A nanobody against a thioredoxin family protein

How can one binder satisfy both exposed polar groups and a hydrophobic patch beside them? This site, on a thioredoxin family protein from Neorhodopirellula lusitana, sets a helix rich in glutamine and lysine next to strands bearing aliphatic and aromatic side chains. Covering the patch releases water, but polar groups buried along the way need new hydrogen-bond partners. All structures and binding effects described here are computed, not measured.

The target sequence, possibly a single domain, is: MKSSTTIRFTTALLFAITIATSTVQAEIPWQRSPERTLQSARQSGKPIVVFVTTQWCHYCQKMKKQTWSDGQVQATISRDFEPLMLDGDKDQQIVKQLGIRGYPATLVYDSHGSFLAMKSGFMTPEVATNWLSATRRR

The starting nanobody is: QVQLVESGGGLVQAGGSLRLSCAASGSTFSIYSMGWYRQAPGKQRDFLAVINSEGGTYYADSVKGRFTISRDNAKNTAYLQMNSLKVEDTAVYYCAANVGRSLEFPYWGQGTQVTVSS

Residues are numbered sequentially along each chain, not by an antibody scheme. In the starting model, the binder's CDR1, CDR2 and framework meet the target helix around Gln93, Lys96 and Gln97, while CDR3 reaches toward target Leu98, Tyr109 and Phe115. Each step alters the binder and is compared with the template, the best design so far, which stays in place until a variant improves on it.

What does Asn52→Pro do in CDR2? It is predicted to destabilize the complex greatly. The asparagine only grazes target Lys96, and the variant cannot be placed reliably. So little contact explains little, though proline may restrict the loop's backbone.

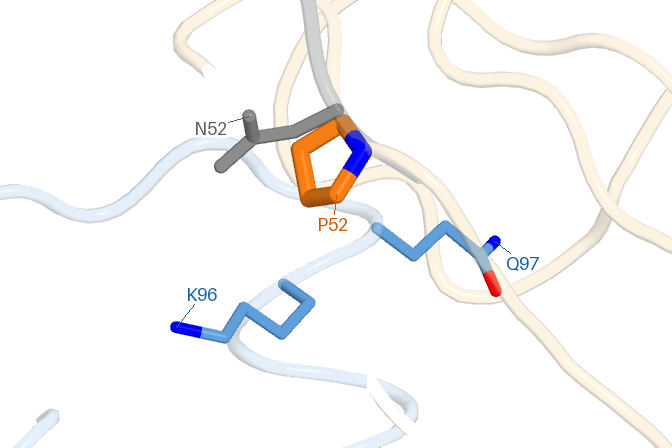
Asn52→Pro, overlaid on the earlier pose near target Lys96 and Gln97, with the old side chain gray, the new one orange and target residues blue. Throughout, dashed lines are the polar contacts of just the one model drawn; the discussion ignores those that don't recur across predictions.

How does Leu103→Ile fare in CDR3? It is computed to be highly unfavorable. The leucine rests against target Leu38, Ile48, Leu98 and Tyr109, while its backbone hydrogen-bonds to Gln97 and Gly113. The variant's pose is uncertain. Isoleucine is equally hydrophobic but branches nearer the backbone, which suggests that shape matters here.

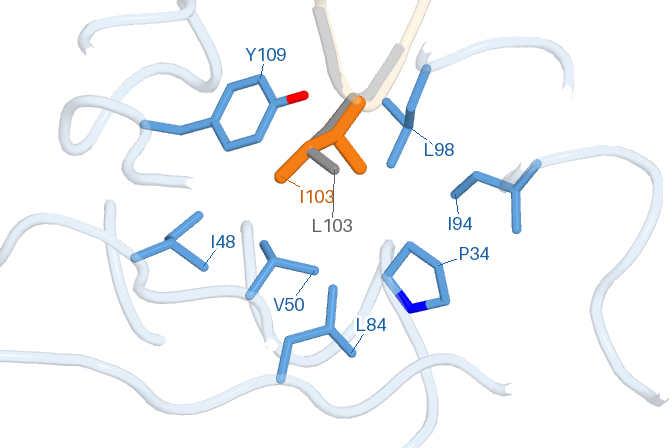
Leu103→Ile among target Ile48, Val50, Leu98 and Tyr109.

What follows from Ser33→Tyr in CDR1? The prediction is a strongly destabilized complex. The serine lies against target Gln97 and hydrogen-bonds to its backbone. No dependable pose emerges with tyrosine, whose ring is probably too large for such a close approach.

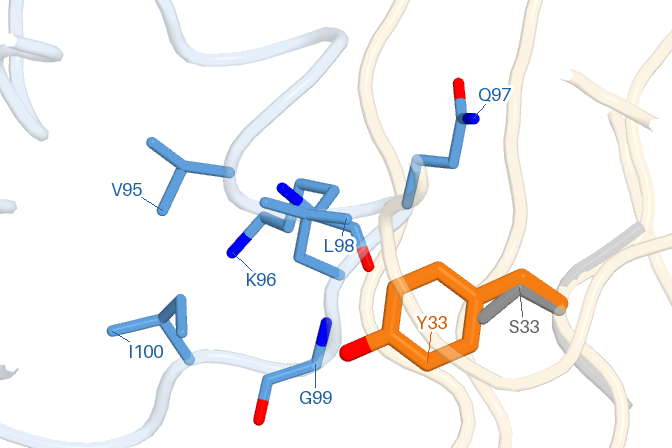
Ser33→Tyr, overlaid on the earlier pose beside target Lys96, Gln97 and Leu98.

And Phe105→Leu, in CDR3? This substitution is computed to be unfavorable. The phenylalanine leans on target Gln97, and with leucine the binder's position is in doubt. A flat ring may suit this spot better than a branched aliphatic group.

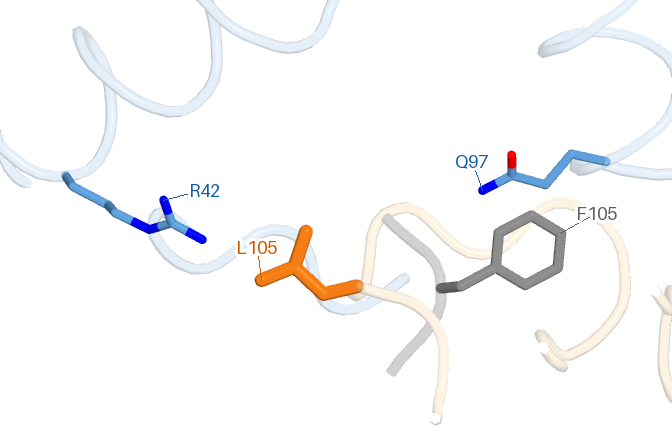
Phe105→Leu, overlaid on the earlier pose near target Arg42 and Gln97.

What happens with Arg101→Thr in the binder's CDR3? It is predicted to destabilize the complex severely. The arginine hydrogen-bonds to the backbone of target Leu98 and Gly99 and lies along Leu98, Phe115 and Met118, while its own backbone bonds to Tyr109. The variant has no settled pose; threonine presumably lacks the reach to serve both the polar and the hydrophobic partners.

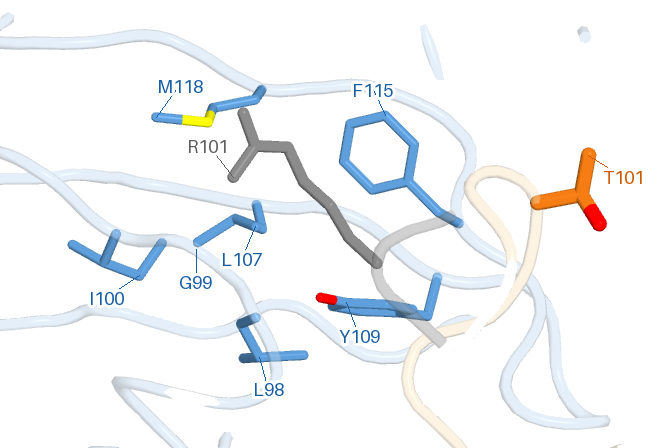
Binder Arg101→Thr, overlaid on the earlier pose near target Leu98, Gly99, Phe115 and Met118.

What is the effect of Tyr58→Asp in CDR2? It is computed to be very unfavorable. The tyrosine covers target Gln92, Gln93 and Lys96, and the aspartate variant finds no reliable placement. A negative charge near lysine might seem attractive, but it apparently cannot replace a broad ring lying on the helix.

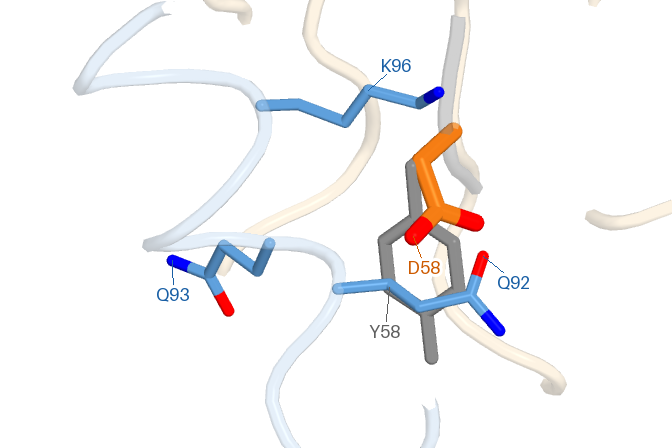
Tyr58→Asp, overlaid on the earlier pose by target Gln92, Gln93 and Lys96.

How does the complex respond to Asn98→Leu in CDR3? It is predicted to be destabilized. The asparagine only brushes target Gln97, and the variant's pose is unresolved. That faint contact offers little explanation, although leucine does remove hydrogen-bonding groups from a polar neighborhood.

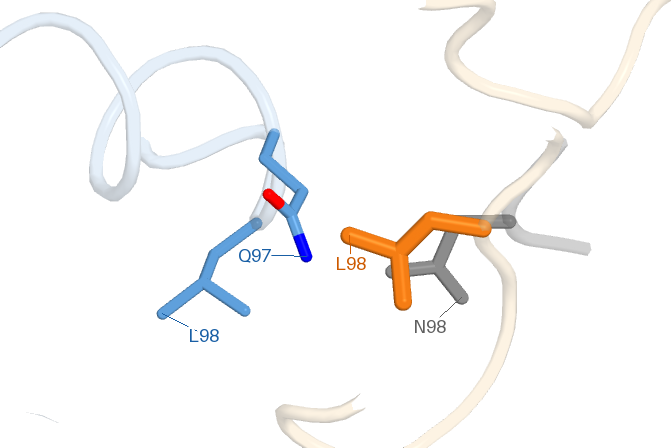
Asn98→Leu, overlaid on the earlier pose near target Gln97 and Leu98.

What about Val50→Ala in the binder's CDR2? The computed effect is strongly unfavorable. The valine nestles against target Lys96 and Gln97, whose side chains have nonpolar stems beneath their polar tips. Alanine probably leaves a gap there, though the variant cannot be positioned with confidence.

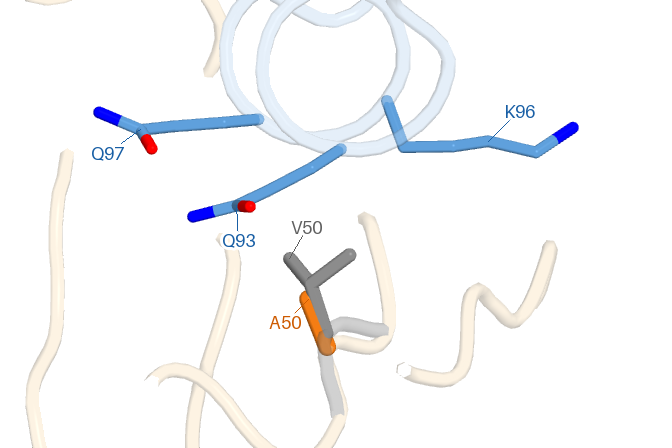
Binder Val50→Ala, overlaid on the earlier pose against target Gln93, Lys96 and Gln97.

What comes of Thr57→Asp in CDR2? It is predicted to stabilize the complex, and this variant becomes the template. Both residues merely skim target Lys96, but binder Asn98 now hydrogen-bonds to the backbone of Gln97. Long-range attraction to the lysine could contribute, yet no salt bridge appears, so any benefit seems indirect.

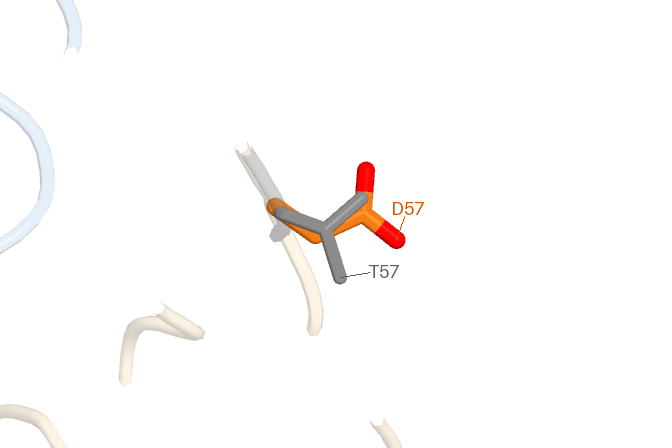
Thr57→Asp, with no target residue close enough to be drawn.

What does Tyr32→Asn do in CDR1? It is computed to be favorable and joins Asp57 in the template. The tyrosine has no lasting contact with the target, whereas asparagine hydrogen-bonds to the backbone of target Leu98. A short amide plausibly suits the exposed main chain at the end of the helix.

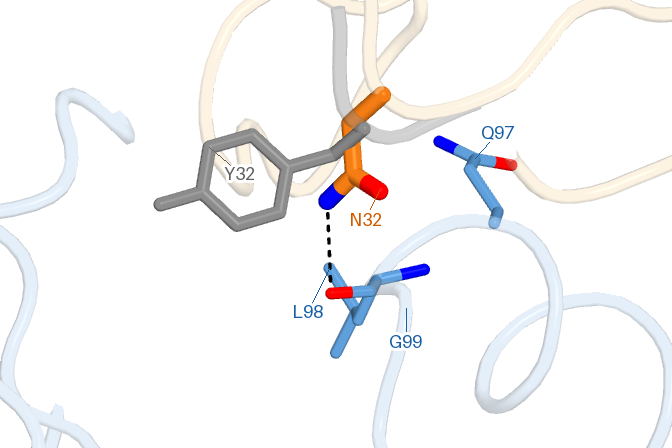
Tyr32→Asn beside target Gln97, Leu98 and Gly99.

How does Ser33→Arg fare? It is predicted to destabilize the complex greatly. Serine's close hydrogen bond and packing with target Gln97 give way to an uncertain pose. Arginine can donate hydrogen bonds too, but like tyrosine it probably needs more room than this position offers.

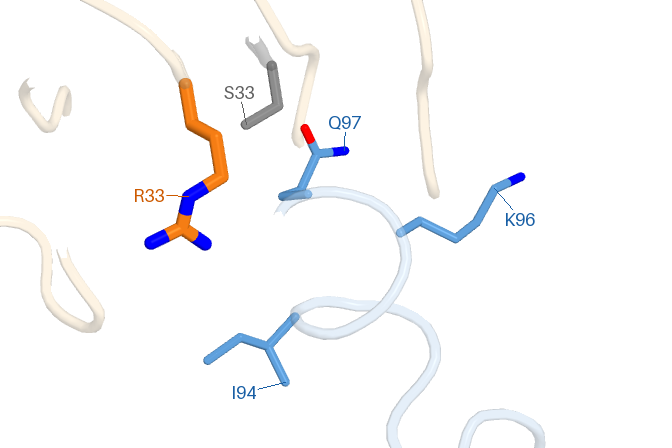
Ser33→Arg near target Ile94, Lys96 and Gln97.

What is the result of Tyr58→Trp + Leu103→Phe? The pair is computed to be unfavorable. Tryptophan keeps target Gln92 and Gln93 and adds Lys96, which the tyrosine no longer covers in this template. Phenylalanine keeps Leu98, Tyr109 and the backbone bond to Gln97, and also reaches target Ile48, Val50 and Leu84. Binder Asn52 and Ser102 gain hydrogen bonds, while Asn32 and Asn98 lose theirs to the target backbone. The larger rings may shift the binder at the expense of those bonds, but neither can be singled out.

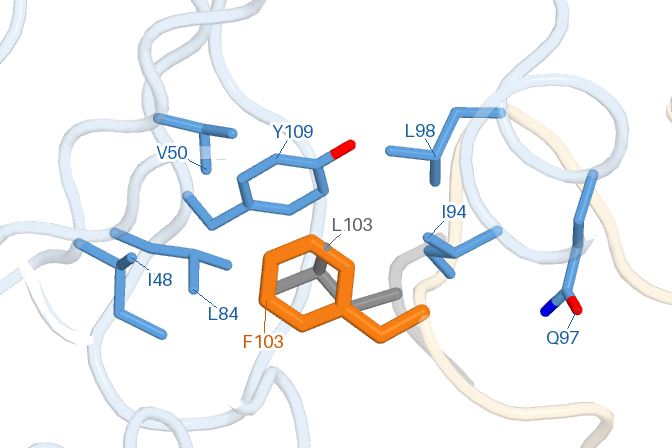
Leu103→Phe among target Ile48, Val50, Leu84, Leu98 and Tyr109.

And Ser33→Leu + Arg101→Tyr? Together they are predicted to destabilize the complex severely, with no trustworthy pose. They replace the serine that bonds to the backbone of target Gln97 and the arginine that spans Leu98, Gly99, Phe115 and Met118. Either change could be responsible, since other replacements at each position are also unfavorable alone.

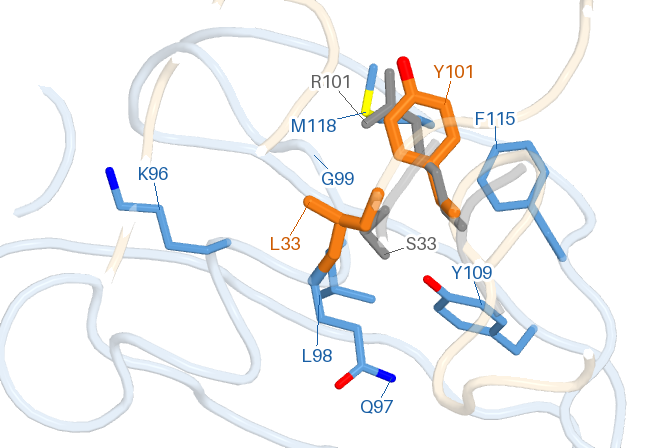
Binder Arg101→Tyr and Ser33→Leu near target Gln97, Leu98, Phe115 and Met118.

What happens with Asn32→Asp + Asp57→Gly? The pair is computed to be roughly neutral, so the template stays. Asp32 gives up the bond to target Leu98 and only grazes Gln97, and Gly57 loses the faint touch on Lys96. Meanwhile the backbone of binder Gly56 bonds to Lys96, and Asn98 settles against Gln97. These gains may offset the losses, suggesting that neither replaced side chain is indispensable.

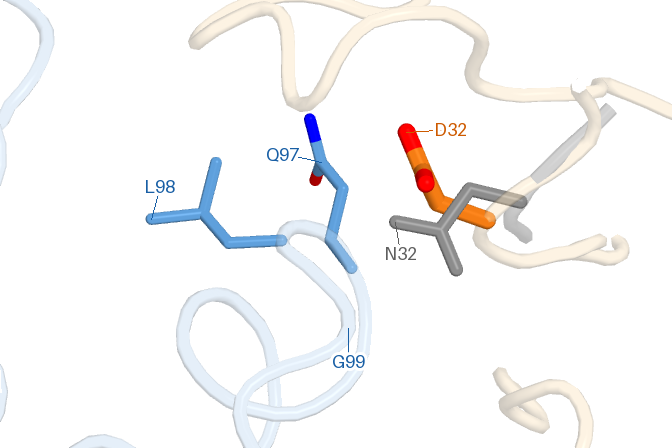
Asn32→Asp beside target Gln97, Leu98 and Gly99.

How does the complex respond to Ser33→Thr + Asn98→Ile? The computed effect is highly unfavorable. Threonine preserves serine's bond and packing with target Gln97, while isoleucine trades a bond to that residue's backbone for simple packing. Binder Tyr58 regains Lys96, but Asn32 loses its bond to Leu98, and binder Arg101 loses Gly99 and Met118. The two branched side chains may nudge neighboring loops out of place, though their shares cannot be separated.

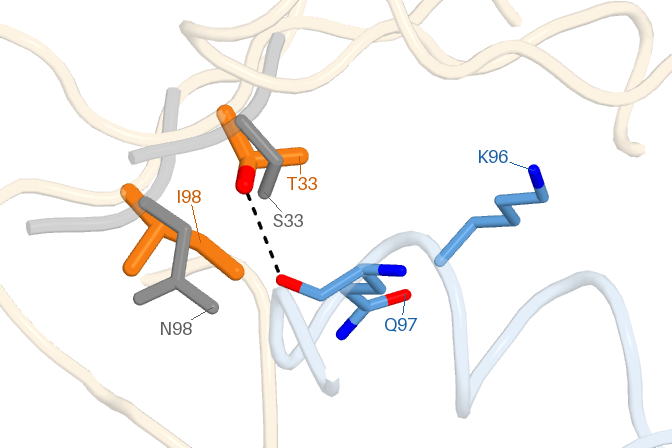
Ser33→Thr and Asn98→Ile by target Lys96 and Gln97.

What follows from Arg101→Asn + Glu104→Pro in CDR3? They are predicted to destabilize the complex strongly, leaving its geometry in doubt. Asparagine is probably too short to reproduce arginine's contacts with target Leu98, Gly99, Phe115 and Met118. Proline removes a glutamate that rests on target Leu38 and forms a salt bridge with Arg42, and it may also constrain the loop. Either could account for the result.

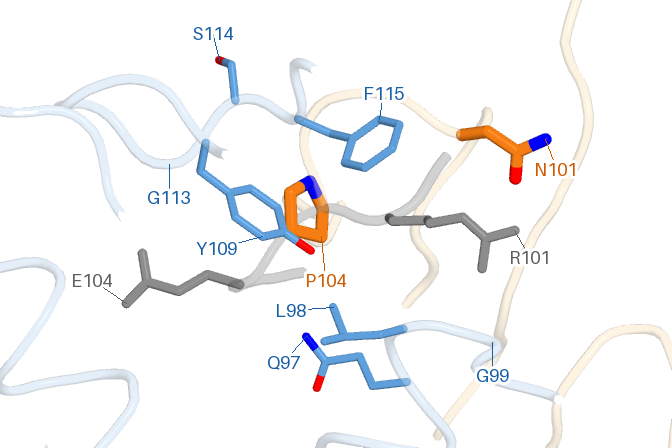
Binder Arg101→Asn and Glu104→Pro, overlaid on the earlier pose near target Leu98, Tyr109, Gly113 and Phe115.

What is the effect of Asn52→Pro + Phe105→His? The pair is predicted to stabilize the complex and is carried into the template. Proline sits against target Lys96, which asparagine only grazed, while histidine gives up phenylalanine's contact with Gln97 and makes no persistent one of its own. Binder Tyr37 now bonds to Gln97, Asn98 rests against it, and the Gly56 backbone bonds to Lys96. Hydrogen bonds from binder Asn32 to Leu98, and from Asn98 and Leu103 to Gln97, disappear. Proline alone was strongly unfavorable in the starting design, so its effect seems to depend on His105, on the earlier accepted substitutions, or on both.

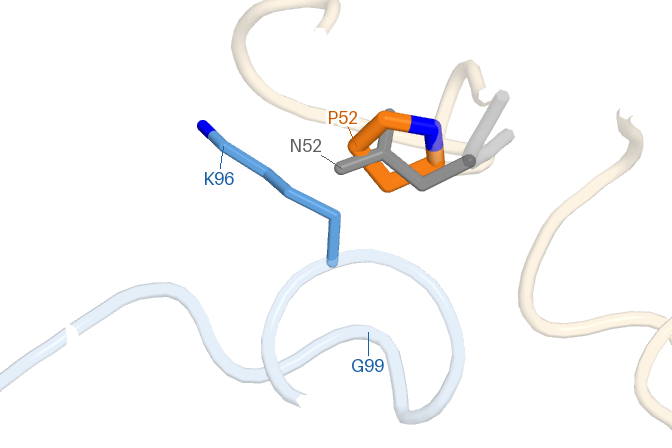
Asn52→Pro near target Lys96 and Gly99.

What comes of Tyr58→Asp + Glu104→Phe? This combination is computed to be very unfavorable, and no reliable pose is found. Aspartate removes the ring lying on target Gln92 and Gln93, while phenylalanine replaces a glutamate that now only skims Leu38, His112 and Gly113. Tyr58→Asp was strongly unfavorable alone, so it could explain the result without any harm from phenylalanine.

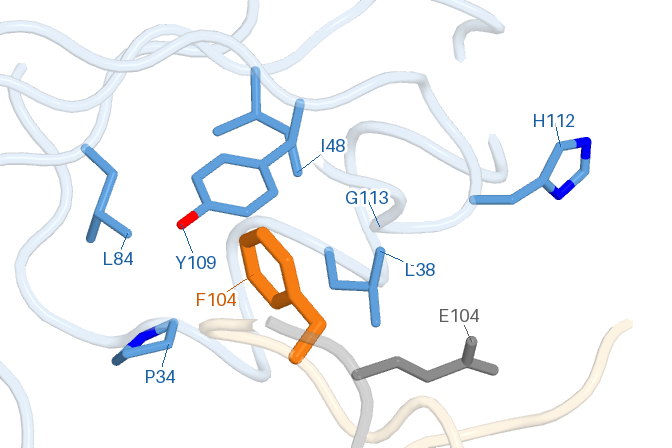
Glu104→Phe near target Leu38, Ile48, His112 and Gly113.

The best design overall carries Tyr32→Asn + Asn52→Pro + Thr57→Asp + Phe105→His. It is predicted to form a much more stable complex than the starting nanobody, with a confidently modelled interface.

Its sequence is: QVQLVESGGGLVQAGGSLRLSCAASGSTFSINSMGWYRQAPGKQRDFLAVIPSEGGDYYADSVKGRFTISRDNAKNTAYLQMNSLKVEDTAVYYCAANVGRSLEHPYWGQGTQVTVSS

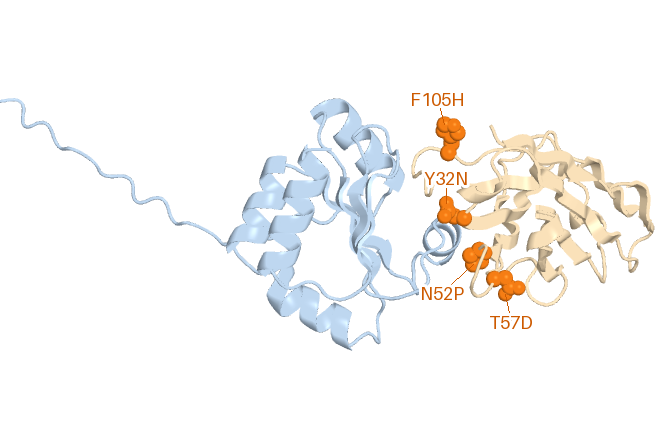
The whole final complex, with the target pale blue, the binder pale orange and side chains that differ from the start as orange spheres.

What, then, does this target want from a binder? Along the helix, the predictions favor a small serine at binder position 33 to reach the backbone of target Gln97, valine at 50 against Lys96 and Gln97, and tyrosine at 58 over Gln92 and Gln93. Framework Tyr37 and Phe47 also meet this helix, and Glu54 forms a salt bridge with target Arg101, though these binder positions are untested. In CDR3, the predictions favor a polar asparagine at 98, a long arginine at 101 that combines backbone hydrogen bonding with packing on target Leu98, Phe115 and Met118, and leucine at 103 against Leu38, Leu98 and Tyr109.

The predicted gains come from the margins, at binder positions 32, 52, 57 and 105, and depend on context: of these, only Pro52 clearly contacts the target in the best design. The computations argue against bulk at 33, shortening at 50 or 101, aspartate at 58, aliphatic residues at 98 and isoleucine at 103, and they give no reason to assume that more contact means a more stable complex.